A binder at this site had to cover exposed tryptophan and leucine side chains while also satisfying the arginines and other polar groups around them. The target was a DUF192 domain-containing protein, and the binder was an antibody Fv. All structures and binding effects described here were computed, and none was measured.

Target sequence: MKAGVIYRHEQPIVPMAWRADQPWSRLRGLLGRPPLTERGSQALWLVPCGGVHTFGMAYALDIVFLDRKGQIIDWFERLEPWHMRHCTGAYQTVEFAAGSLNWLNPEQGETWQWRST

Starting Fv: VH: QVQLVESGGGVVRPGRSLRLSCAASGFTFSDSDMNWVRQAPGKGLEWVAYISAMGDSKYYRDSVKGRFTISRDDSKNTLYLQMNSLRTEDTAVYYCARFRYDIDLLTFELIVDSVWGLGTTVTVSS VL: DIVMTQSPLSLSVTPGEPASISCRSSQSLDGDDGLTFLDWYLQKPGHSPQLLIYLVSNRASGVPDRFSGSGSGTEYTLKISRVEAEDVGVYYCMQASDDRPTFGQGTKLEIK

Co-folded model of the target and the binder:
């Protein structure tokens, strides 16, 4: 996985964002690796990805679904263990520790970008 | 029917360039990561390059980095390999390949497969 | 890069007899996450490679149950319980533990 930062326009909003854009790293990410423990400051960015699950996980997630252009389509706060979510039209998915979205305040149609460190 | 067809191979002298193409059909190309893998005559398989589905993430084996460029045109369902500064050790059959590691969100079963073309031959000799 | 070393490089087997192919990595392929990206491919004469085993021990779709994979750390094994004529070809292990996958040198399997 690559290390990077999530930007809202030109403002950094997530200082530690791992990108999973290869088949093997994306499978690791879909299986809840690495664990996200710091609210608002860590993320896992999965691409291509339109759905996630928490089966076999010990912690809940906050989820943001993005289209191909990085526009927010939808989000879900506190996906408890042993659940799944998908989003029609999503191409990219960002995972956070549960509670992170209270501070990030995602809005539908808003664009997020991942940039490598 | 899932299919990958390579083209653009040929015989060239060292230091020259070639561009390989791979035409994809039977799957959503724009959702797929793509790879080039080569095989020198009588030798084993050797991964060469990777491009993400978005086209913004690329990786190369060290021996081709700086000389080869992988790219894609999703409007044409085509993968490319631009090979510059060719060397005799680049002589091989070049395959395009799709490796897929996924999980079915409804059944939680792993979905792992690979799709390969038939290859195109590149010969670099003086 | 992680170097993958196969043994033997050539194998001649009487039909119906077992075969075993080893693959050793230059460093552990064990992930902290319980995933080991170690796959086995078969390239039949005149054909493109085909996936046999993925993630150490899982058979790919359509692969007979006489093929099995095992291993951990730096040592991995592909076994064929009863070799058939259709099993002829070159077998490769592939690792994908980092961003750049690598193949073993191949093991040629022939019928005696």
């Amino acid at each position: 996985m690559k290390a990077g930062v999530i930007y809202r326009h030109e403002q950094p909003i997530v200082p530690m964002a791992w990108r999973a854009d290869q088949p093997w790293s994306r499978l690791r990410g879909l299986l809840g690796r690495p664990p996200l423990t710091e609210r608002g400051s860590q993320a896992l960015w999965l691409v291509p990805c339109g759905g996630v699950h928490t089966f076999g996980m010990a912690y809940a997630l906050d989820i943001v679904f993005l289209d191909r252009k990085g526009q927010i389509i939808d989000w879900f706060e506190r996906l408890e263990p042993w659940h799944m979510r998908h989003c029609t039209g999503a191409y990219q998915t960002v995972e956070f520790a549960a509670g992170s979205l209270n501070w990030l305040n995602p809005e539908q149609g808003e664009t997020w970008q991942w940039r490598s460190t | 029917q899932v299919q990958l067809v390579e083209s653009g191979g040929g015989v060239v002298r060292p230091g020259r360039s070639l561009r390989l193409s791979c035409a994809a059909s039977g799957f959503t190309f724009s959702d797929s990561d793509m790879n080039w893998v080569r095989q020198a005559p009588g030798k084993g398989l050797e991964w060469v390059a990777y491009i993400s589905a978005m086209g913004d993430s690329k990786y190369y084996r060290d021996s081709v980095k700086g000389r080869f460029t992988i790219s894609r045109d999703d409007s044409k369902n085509t993968l490319y390999l631009q090979m510059n500064s060719l060397r005799t050790e680049d002589t091989a059959v070049y395959y395009c390949a799709r490796f897929r590691y996924d999980i079915d969100l409804l059944t939680f079963e792993l979905i792992v497969d690979s799709v390969w073309g038939l290859g195109t031959t590149v010969t670099v000799s003086s | 890069d992680i170097v993958m070393t196969q043994s033997p490089l050539s194998l001649s087997v009487t039909p119906g007899e077992p075969a075993s192919i080893s693959c050793r990595s230059s460093q552990s392929l064990d992930g902290d996450d319980g995933l080991t990206f170690l796959d086995w491919y078969l390239q039949k004469p005149g054909h493109s490679p085909q996936l046999l085993i993925y993630l150490v021990s899982n058979r790919a779709s359509g692969v007979p149950d006489r093929f099995s994979g095992s291993g951990s750390g730096t040592e991995y094994t592909l076994k064929i319980s009863r070799v058939e004529a259709e099993d002829v070809g070159v077998y490769y292990c592939m690792q994908a533990s980092d961003d750049r996958p690598t193949f073993g040198q191949g093991t040629k399997l022939e019928i005696k």

The prefixes H: and L: mark the binder's heavy and light chains, and residues without a prefix belong to the target. Numbering runs sequentially along each chain and follows no antibody scheme. Each candidate was built on, and compared with, the best design so far, called the baseline.

## Candidate 1: H:Y50R/H:D56N

Both swaps lay in CDR-H2. H:Y50 hydrogen-bonded to the D21 backbone and rested against Q22 and P23, while H:D56 formed a salt bridge with R19, close to the like-charged D21.

The pair was predicted to be very harmful. No reliable complex emerged. Arginine may have been a poor substitute for the ring, and neutralizing the aspartate would have sacrificed an attraction along with a repulsion.

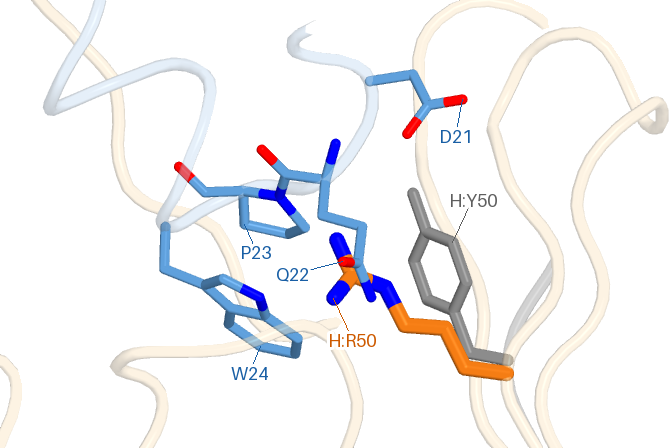
H:Y50R laid onto the baseline pose near D21, Q22, P23 and W24, with the old side chain gray, the new one orange and target residues blue. Only one of the repeated predictions is pictured each time, with dashes for its possible hydrogen bonds; the description keeps to bonds found in a majority of the models.

## Candidate 2: L:F37D/L:P101M

In CDR-L1, L:F37 lay against the helical residues W24, L27 and R28. L:P101 in CDR-L3 also touched W24.

These swaps were predicted to weaken binding greatly, and the Fv could not be placed with confidence. Aspartate might in principle pair with R28, but burying its charge beside tryptophan and leucine was probably costly.

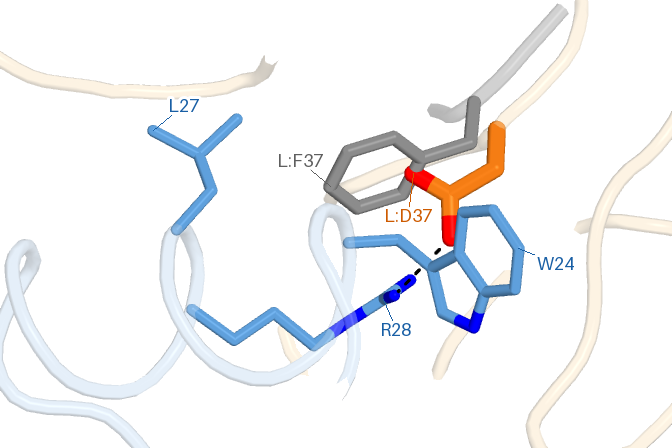
L:F37D with W24, L27 and R28.

## Candidate 3: H:A53S/L:A96I

Two alanines were replaced: H:A53 in CDR-H2, which touched P48, and L:A96 in CDR-L3, which touched W24.

The combination was predicted to diminish binding. Serine traded the P48 contact for a hydrogen bond to Y91, and isoleucine stayed against W24. The new bond may not have repaid the lost packing, or the branched side chain may have crowded the tryptophan.

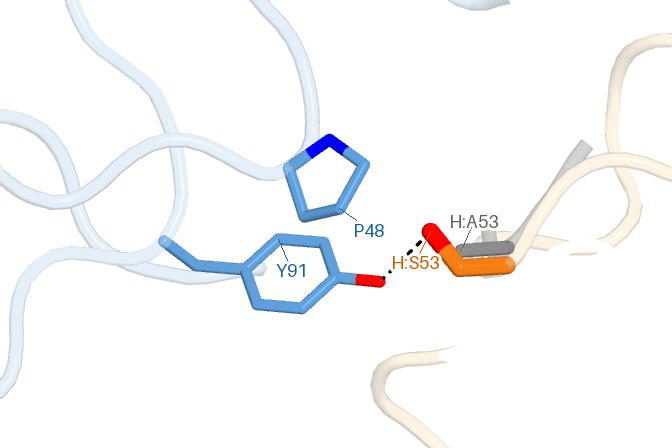
H:A53S beside P48 and Y91.

## Candidate 4: L:F37L/L:L55Y

Leucine replaced the L:F37 ring over W24, L27 and R28. Tyrosine replaced L:L55 in CDR-L2, which only grazed L27.

Together they were predicted to be strongly deleterious, leaving the binding mode uncertain. Hydrophobicity alone perhaps could not stand in for a flat ring, although the bulkier tyrosine could also have been responsible.

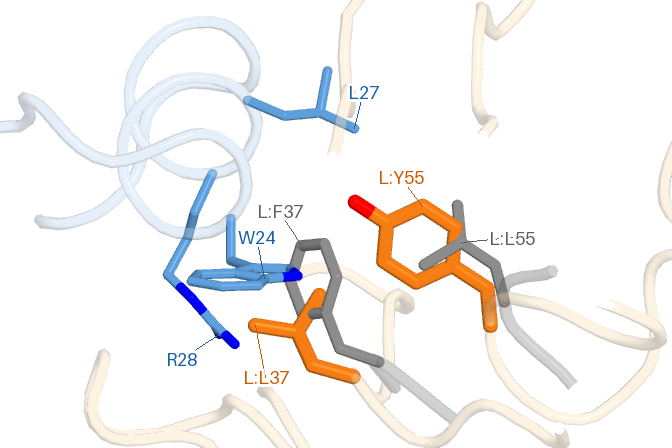
L:F37L/L:L55Y near W24, L27 and R28.

## Candidate 5: H:S30Q/H:S52K/L:G31E

H:S30 in CDR-H1 hydrogen-bonded to R68 and Y91 through its backbone, and to R68 through its hydroxyl. H:S52 in CDR-H2 lightly touched D21, as L:G31 in CDR-L1 did R28.

Binding was predicted to weaken sharply, and no dependable structure resulted. Both new charges complemented their target neighbors, so the trouble may have been fitting long side chains where small residues had been.

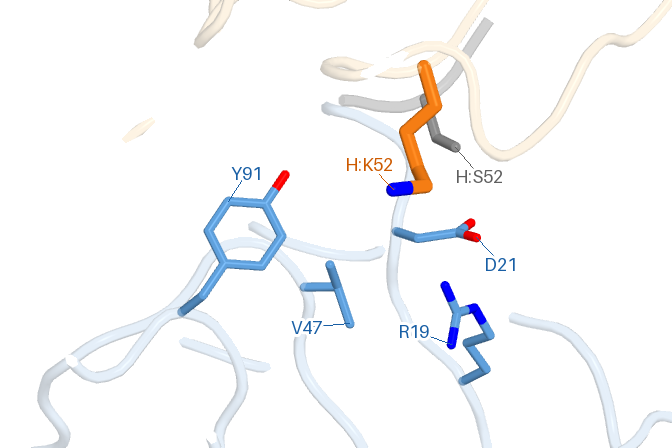
H:S52K among R19, D21, V47 and Y91.

## Candidate 6: H:Y101V/H:F108L/L:D33Y

In CDR-H3, H:Y101 covered P23, W24 and L27, and H:F108 met H53 and F55. L:D33 in CDR-L1 touched R28 and R33, forming a salt bridge with the former.

This set was predicted to be severely harmful, with no settled arrangement of the complex. Giving up two aromatic rings and a charge pair plausibly removed too much, though their separate costs were unknown.

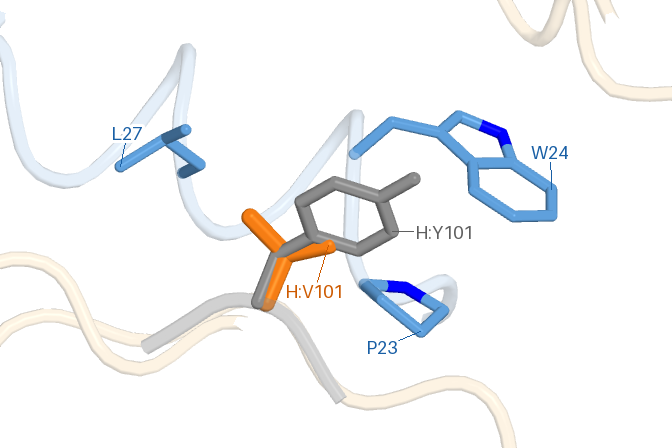
H:Y101V with P23, W24 and L27.

## Candidate 7: H:S52N/H:L105Y

H:S52 scarcely reached D21. H:L105 in CDR-H3 sat on the strand residues G51, V52, H53 and M84.

The swaps were predicted to strengthen binding, and both entered the baseline. Asparagine hydrogen-bonded to D21, while tyrosine lay against G51 and H86 and hydrogen-bonded to the latter. Elsewhere, L:D99 gained a hydrogen bond to the S25 backbone. The added polar contacts probably helped, but neither swap could be credited alone.

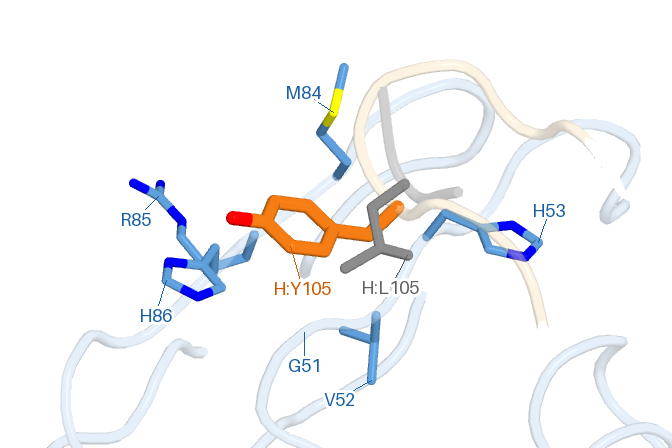
H:L105Y near G51, V52, H53, M84 and H86.

## Candidate 8: H:L110Y/L:A96L

Two residues facing the target helix were enlarged: H:L110 in CDR-H3, against L27, and L:A96, against W24.

The pair was predicted to be deleterious. Each new residue kept its partner, but H:F99 and H:Y101 lost contact with W24, including a hydrogen bond from H:Y101. Extra bulk seemingly disturbed the neighbors around the tryptophan.

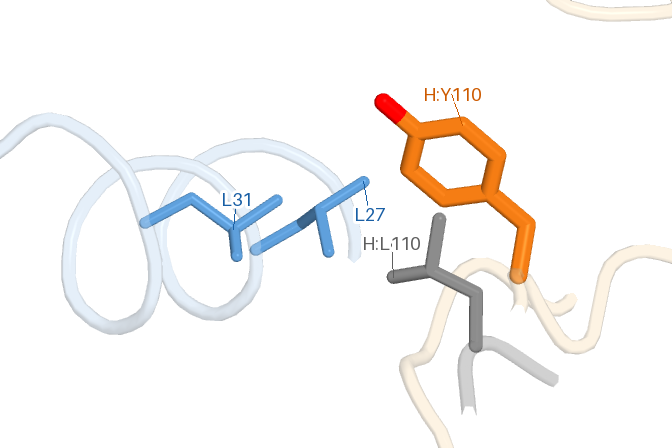
H:L110Y beside L27 and L31.

## Candidate 9: H:S57Y/L:F37D/L:D99T

H:S57 in CDR-H2 hydrogen-bonded to K2, and L:F37 covered W24, L27 and R28. L:D99 in CDR-L3 made hydrogen bonds with M1, Q22 and S25 and touched W24.

The three swaps were predicted to diminish binding greatly. No trustworthy complex was obtained. As in candidate 2, a charge replaced the L:F37 ring, and disrupted hydrogen bonds may have added to the cost.

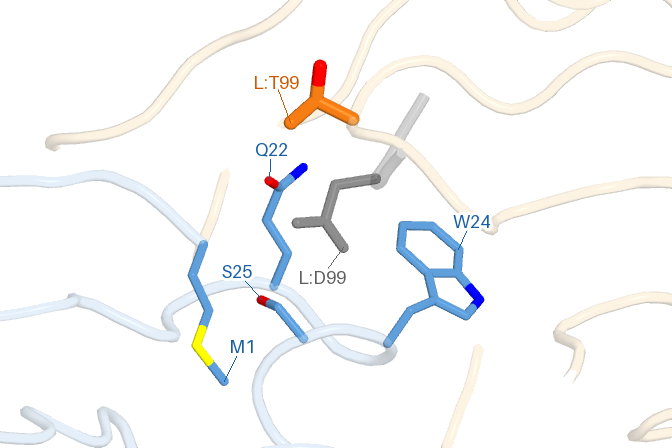
L:D99T laid onto the baseline pose near M1, Q22, W24 and S25.

## Candidate 10: H:Y105F/L:L55D

One swap removed the hydroxyl from H:Y105, which touched G51 and hydrogen-bonded to H86. The other put a charge at L:L55, on the fringe of L27.

This candidate was predicted to be highly deleterious. Phenylalanine touched C49, and aspartate found no steady partner. H:F108 gained contact with V52, but H:Y50 lost P23, H:Y59 lost Q22, and H:Y101 lost its hydrogen bond to W24. A carboxylate near the hydrophobic helix face may have unsettled the interface, although it was not tested alone.

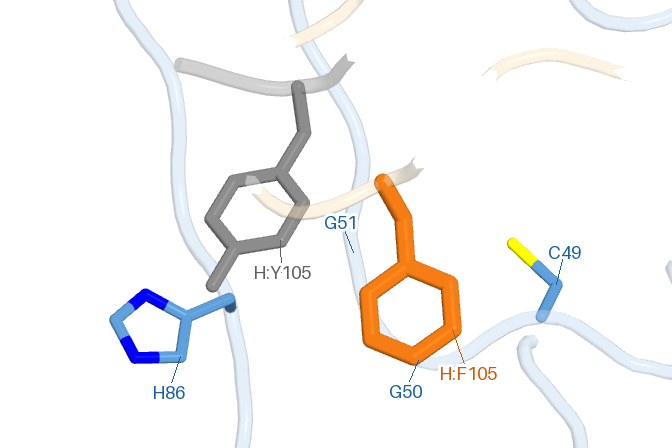
H:Y105F with C49, G50, G51 and H86.

## Candidate 11: L:D98E/L:P101L

Within CDR-L3, L:D98 had no lasting contact with the target, whereas L:P101 touched W24.

The pair was predicted to boost binding and was carried forward. Glutamate reached M1 and formed a backbone hydrogen bond to Q22. Leucine stayed on W24, now joined by H:Y50. R68 gained a salt bridge with the framework residue H:D74 but lost its bonds to the H:S30 and H:D31 side chains, and H:Y59 stopped packing against K2. Longer reach and fuller enclosure of W24 probably outweighed those losses.

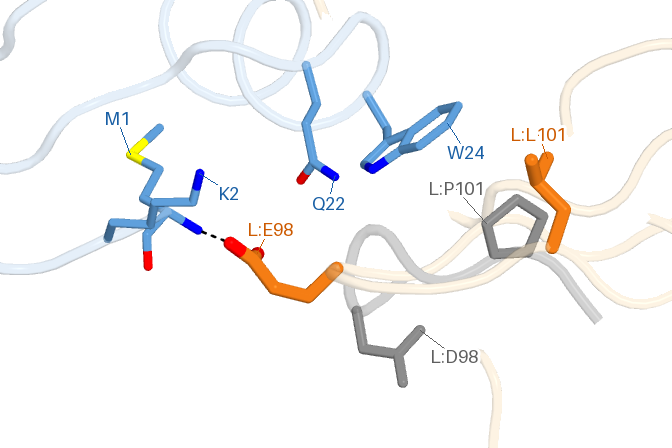
L:D98E/L:P101L near M1, K2, Q22 and W24.

## Candidate 12: H:D33E/H:Y105F

H:D33 in CDR-H1 touched P23 and formed a salt bridge with R26. In this baseline, H:Y105 rested on G51 and M84.

These conservative swaps were predicted to be roughly neutral, so the baseline stood. Glutamate preserved both interactions, and phenylalanine added V52 and H53 to the tyrosine's contacts. The contacts did not explain why broader packing brought no gain.

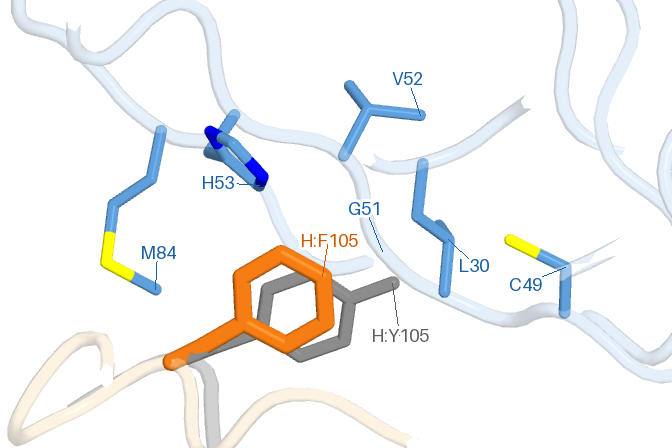
H:Y105F against G51, V52, H53 and M84.

## Candidate 13: H:D31S/H:D33E/H:Y105F

The previous two swaps returned with a third in CDR-H1. There H:D31, no longer paired with R68, only brushed P48 and Y91.

The trio was predicted to be beneficial and became the baseline. Serine settled against P48, while the other two residues made the same contacts as in candidate 12. That comparison pointed to H:D31S, at least in this background. A small neutral residue likely cost less to desolvate beside proline than an unpaired carboxylate did.

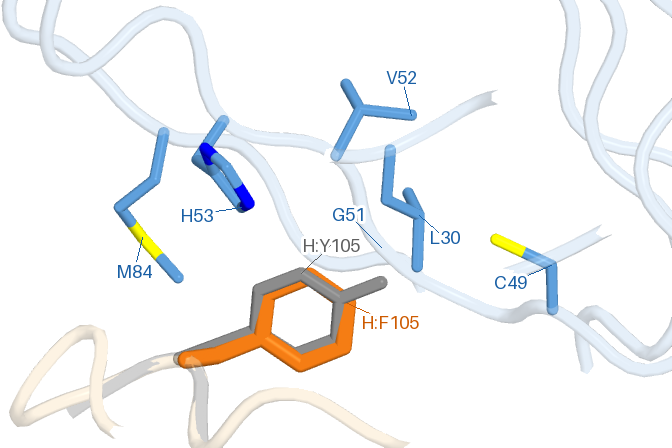
H:Y105F with L30, C49, G51, V52, H53 and M84.

## Candidate 14: H:D56L/H:F99Y/L:F37I

H:D56 paired with R19, H:F99 in CDR-H3 made marginal contact with P23, and L:F37 still spanned W24, L27 and R28.

Changing all three was predicted to weaken binding drastically, and the Fv's placement was unresolved. Loss of the salt bridge or the L:F37 ring seemed the likeliest cause, though the added hydroxyl could not be excluded.

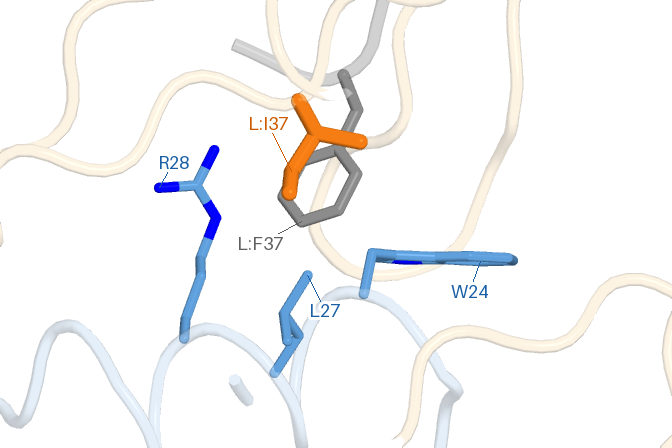
L:F37I beside W24, L27 and R28.

## Candidate 15: H:N52Y/H:D56S

H:N52 lay against D21 and hydrogen-bonded to it. H:D56 sat near that same acid while bridging to R19.

The swaps were predicted to be very harmful, and no convincing complex formed. Tyrosine may have been too large for this polar spot, and serine could not supply a countercharge for R19.

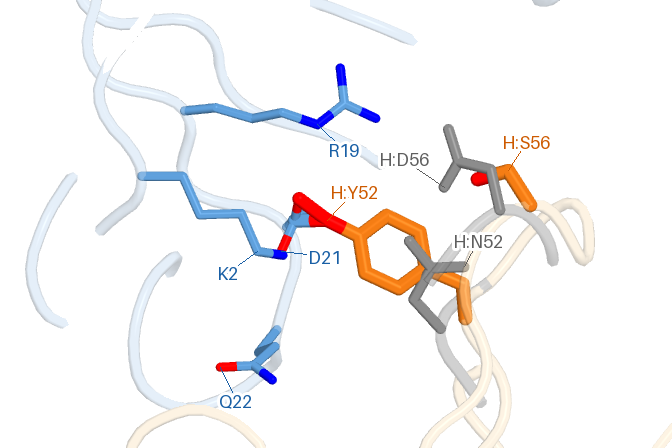
H:N52Y/H:D56S among K2, R19, D21 and Q22.

## Candidate 16: H:M54Q/L:L35W

H:M54 in CDR-H2 lay on V47 and Y91. L:L35 in CDR-L1 touched R28 and L31, and its backbone hydrogen-bonded to R28.

Binding was predicted to diminish steeply. Glutamine kept the methionine's partners and hydrogen-bonded to R19, while tryptophan added L27 but lost the backbone bond. H:I103 lost L30, H:F108 lost H53, and H:S30 bonded to R68 through its hydroxyl instead of its backbone. The local gains may have come at the expense of the wider fit.

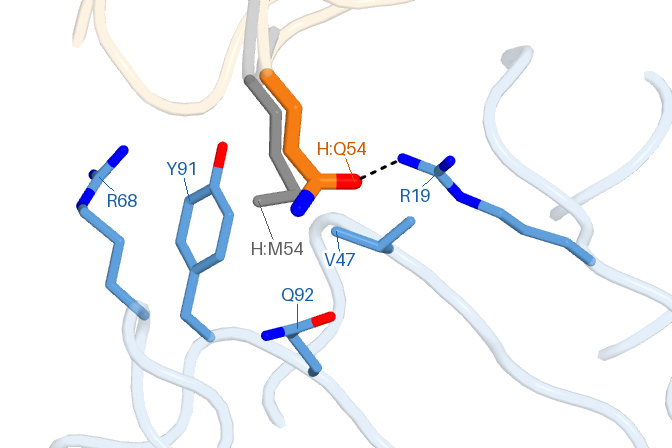
H:M54Q near R19, V47, R68, Y91 and Q92.

## Candidate 17: L:L35W/L:F37W

Tryptophans replaced L:L35, which contacted R28 and L31, and L:F37, which contacted W24, L27 and R28.

The pair was predicted to be strongly deleterious. Neither new ring retained R28. H:Y50 and H:Y101 lost W24, and H:Y101 also lost L27, although H:S57 gained a hydrogen bond to D21. The larger rings probably pushed the helix away from its heavy-chain partners.

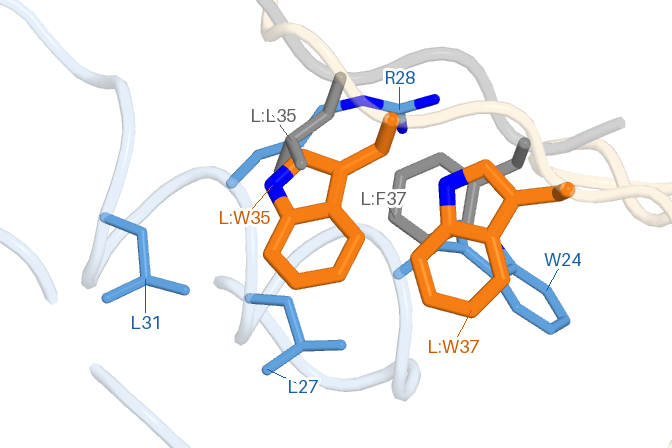
L:L35W/L:F37W with W24, L27, R28 and L31.

## What the predictions favored

Candidate 13 was the best design overall, with a confidently modelled interface and far better predicted binding than the start. It carried H:D31S/H:D33E/H:S52N/H:L105F/L:D98E/L:P101L.

Final Fv: VH: QVQLVESGGGVVRPGRSLRLSCAASGFTFSSSEMNWVRQAPGKGLEWVAYINAMGDSKYYRDSVKGRFTISRDDSKNTLYLQMNSLRTEDTAVYYCARFRYDIDFLTFELIVDSVWGLGTTVTVSS VL: DIVMTQSPLSLSVTPGEPASISCRSSQSLDGDDGLTFLDWYLQKPGHSPQLLIYLVSNRASGVPDRFSGSGSGTEYTLKISRVEAEDVGVYYCMQASEDRLTFGQGTKLEIK

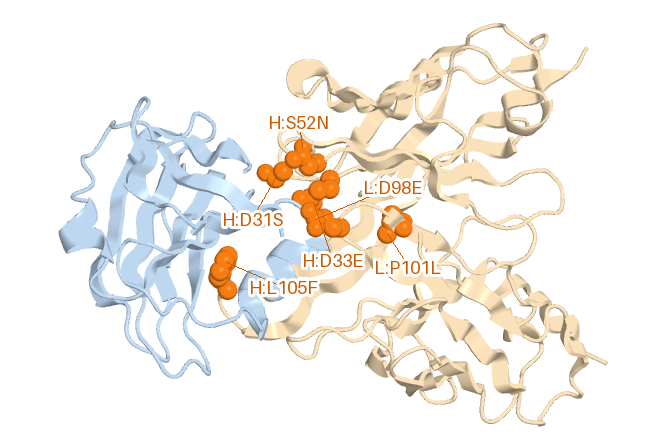
The final complex, with the target pale blue, the binder pale orange and side chains that differ from the start as orange spheres.

The predictions favored a closely fitted hydrophobic cover over W24, L27 and L31. It combined aromatic rings at H:Y101 and L:F37, aliphatic side chains at H:I103, H:L110, L:L35 and L:L101, and a small residue at L:A96. Alongside it, the rings of H:F105 and H:F108 covered the surface around H53, and H:M54 lay on V47 and Y91.

Around that core, the favored design matched arginines with acids: H:E33 with R26, H:D56 with R19, H:D74 with R68 and L:D33 with R28. It also offered D21 hydrogen-bond donors at H:Y50 and H:N52, and placed the small, neutral H:S31 beside P48.

The predictions disfavored candidates that replaced L:F37, removed the H:D56 charge, put lysine or tyrosine at H:52, or added bulk at L:L35 or L:A96. Those swaps always came with others, so each warning remained an inference from a recurring pattern.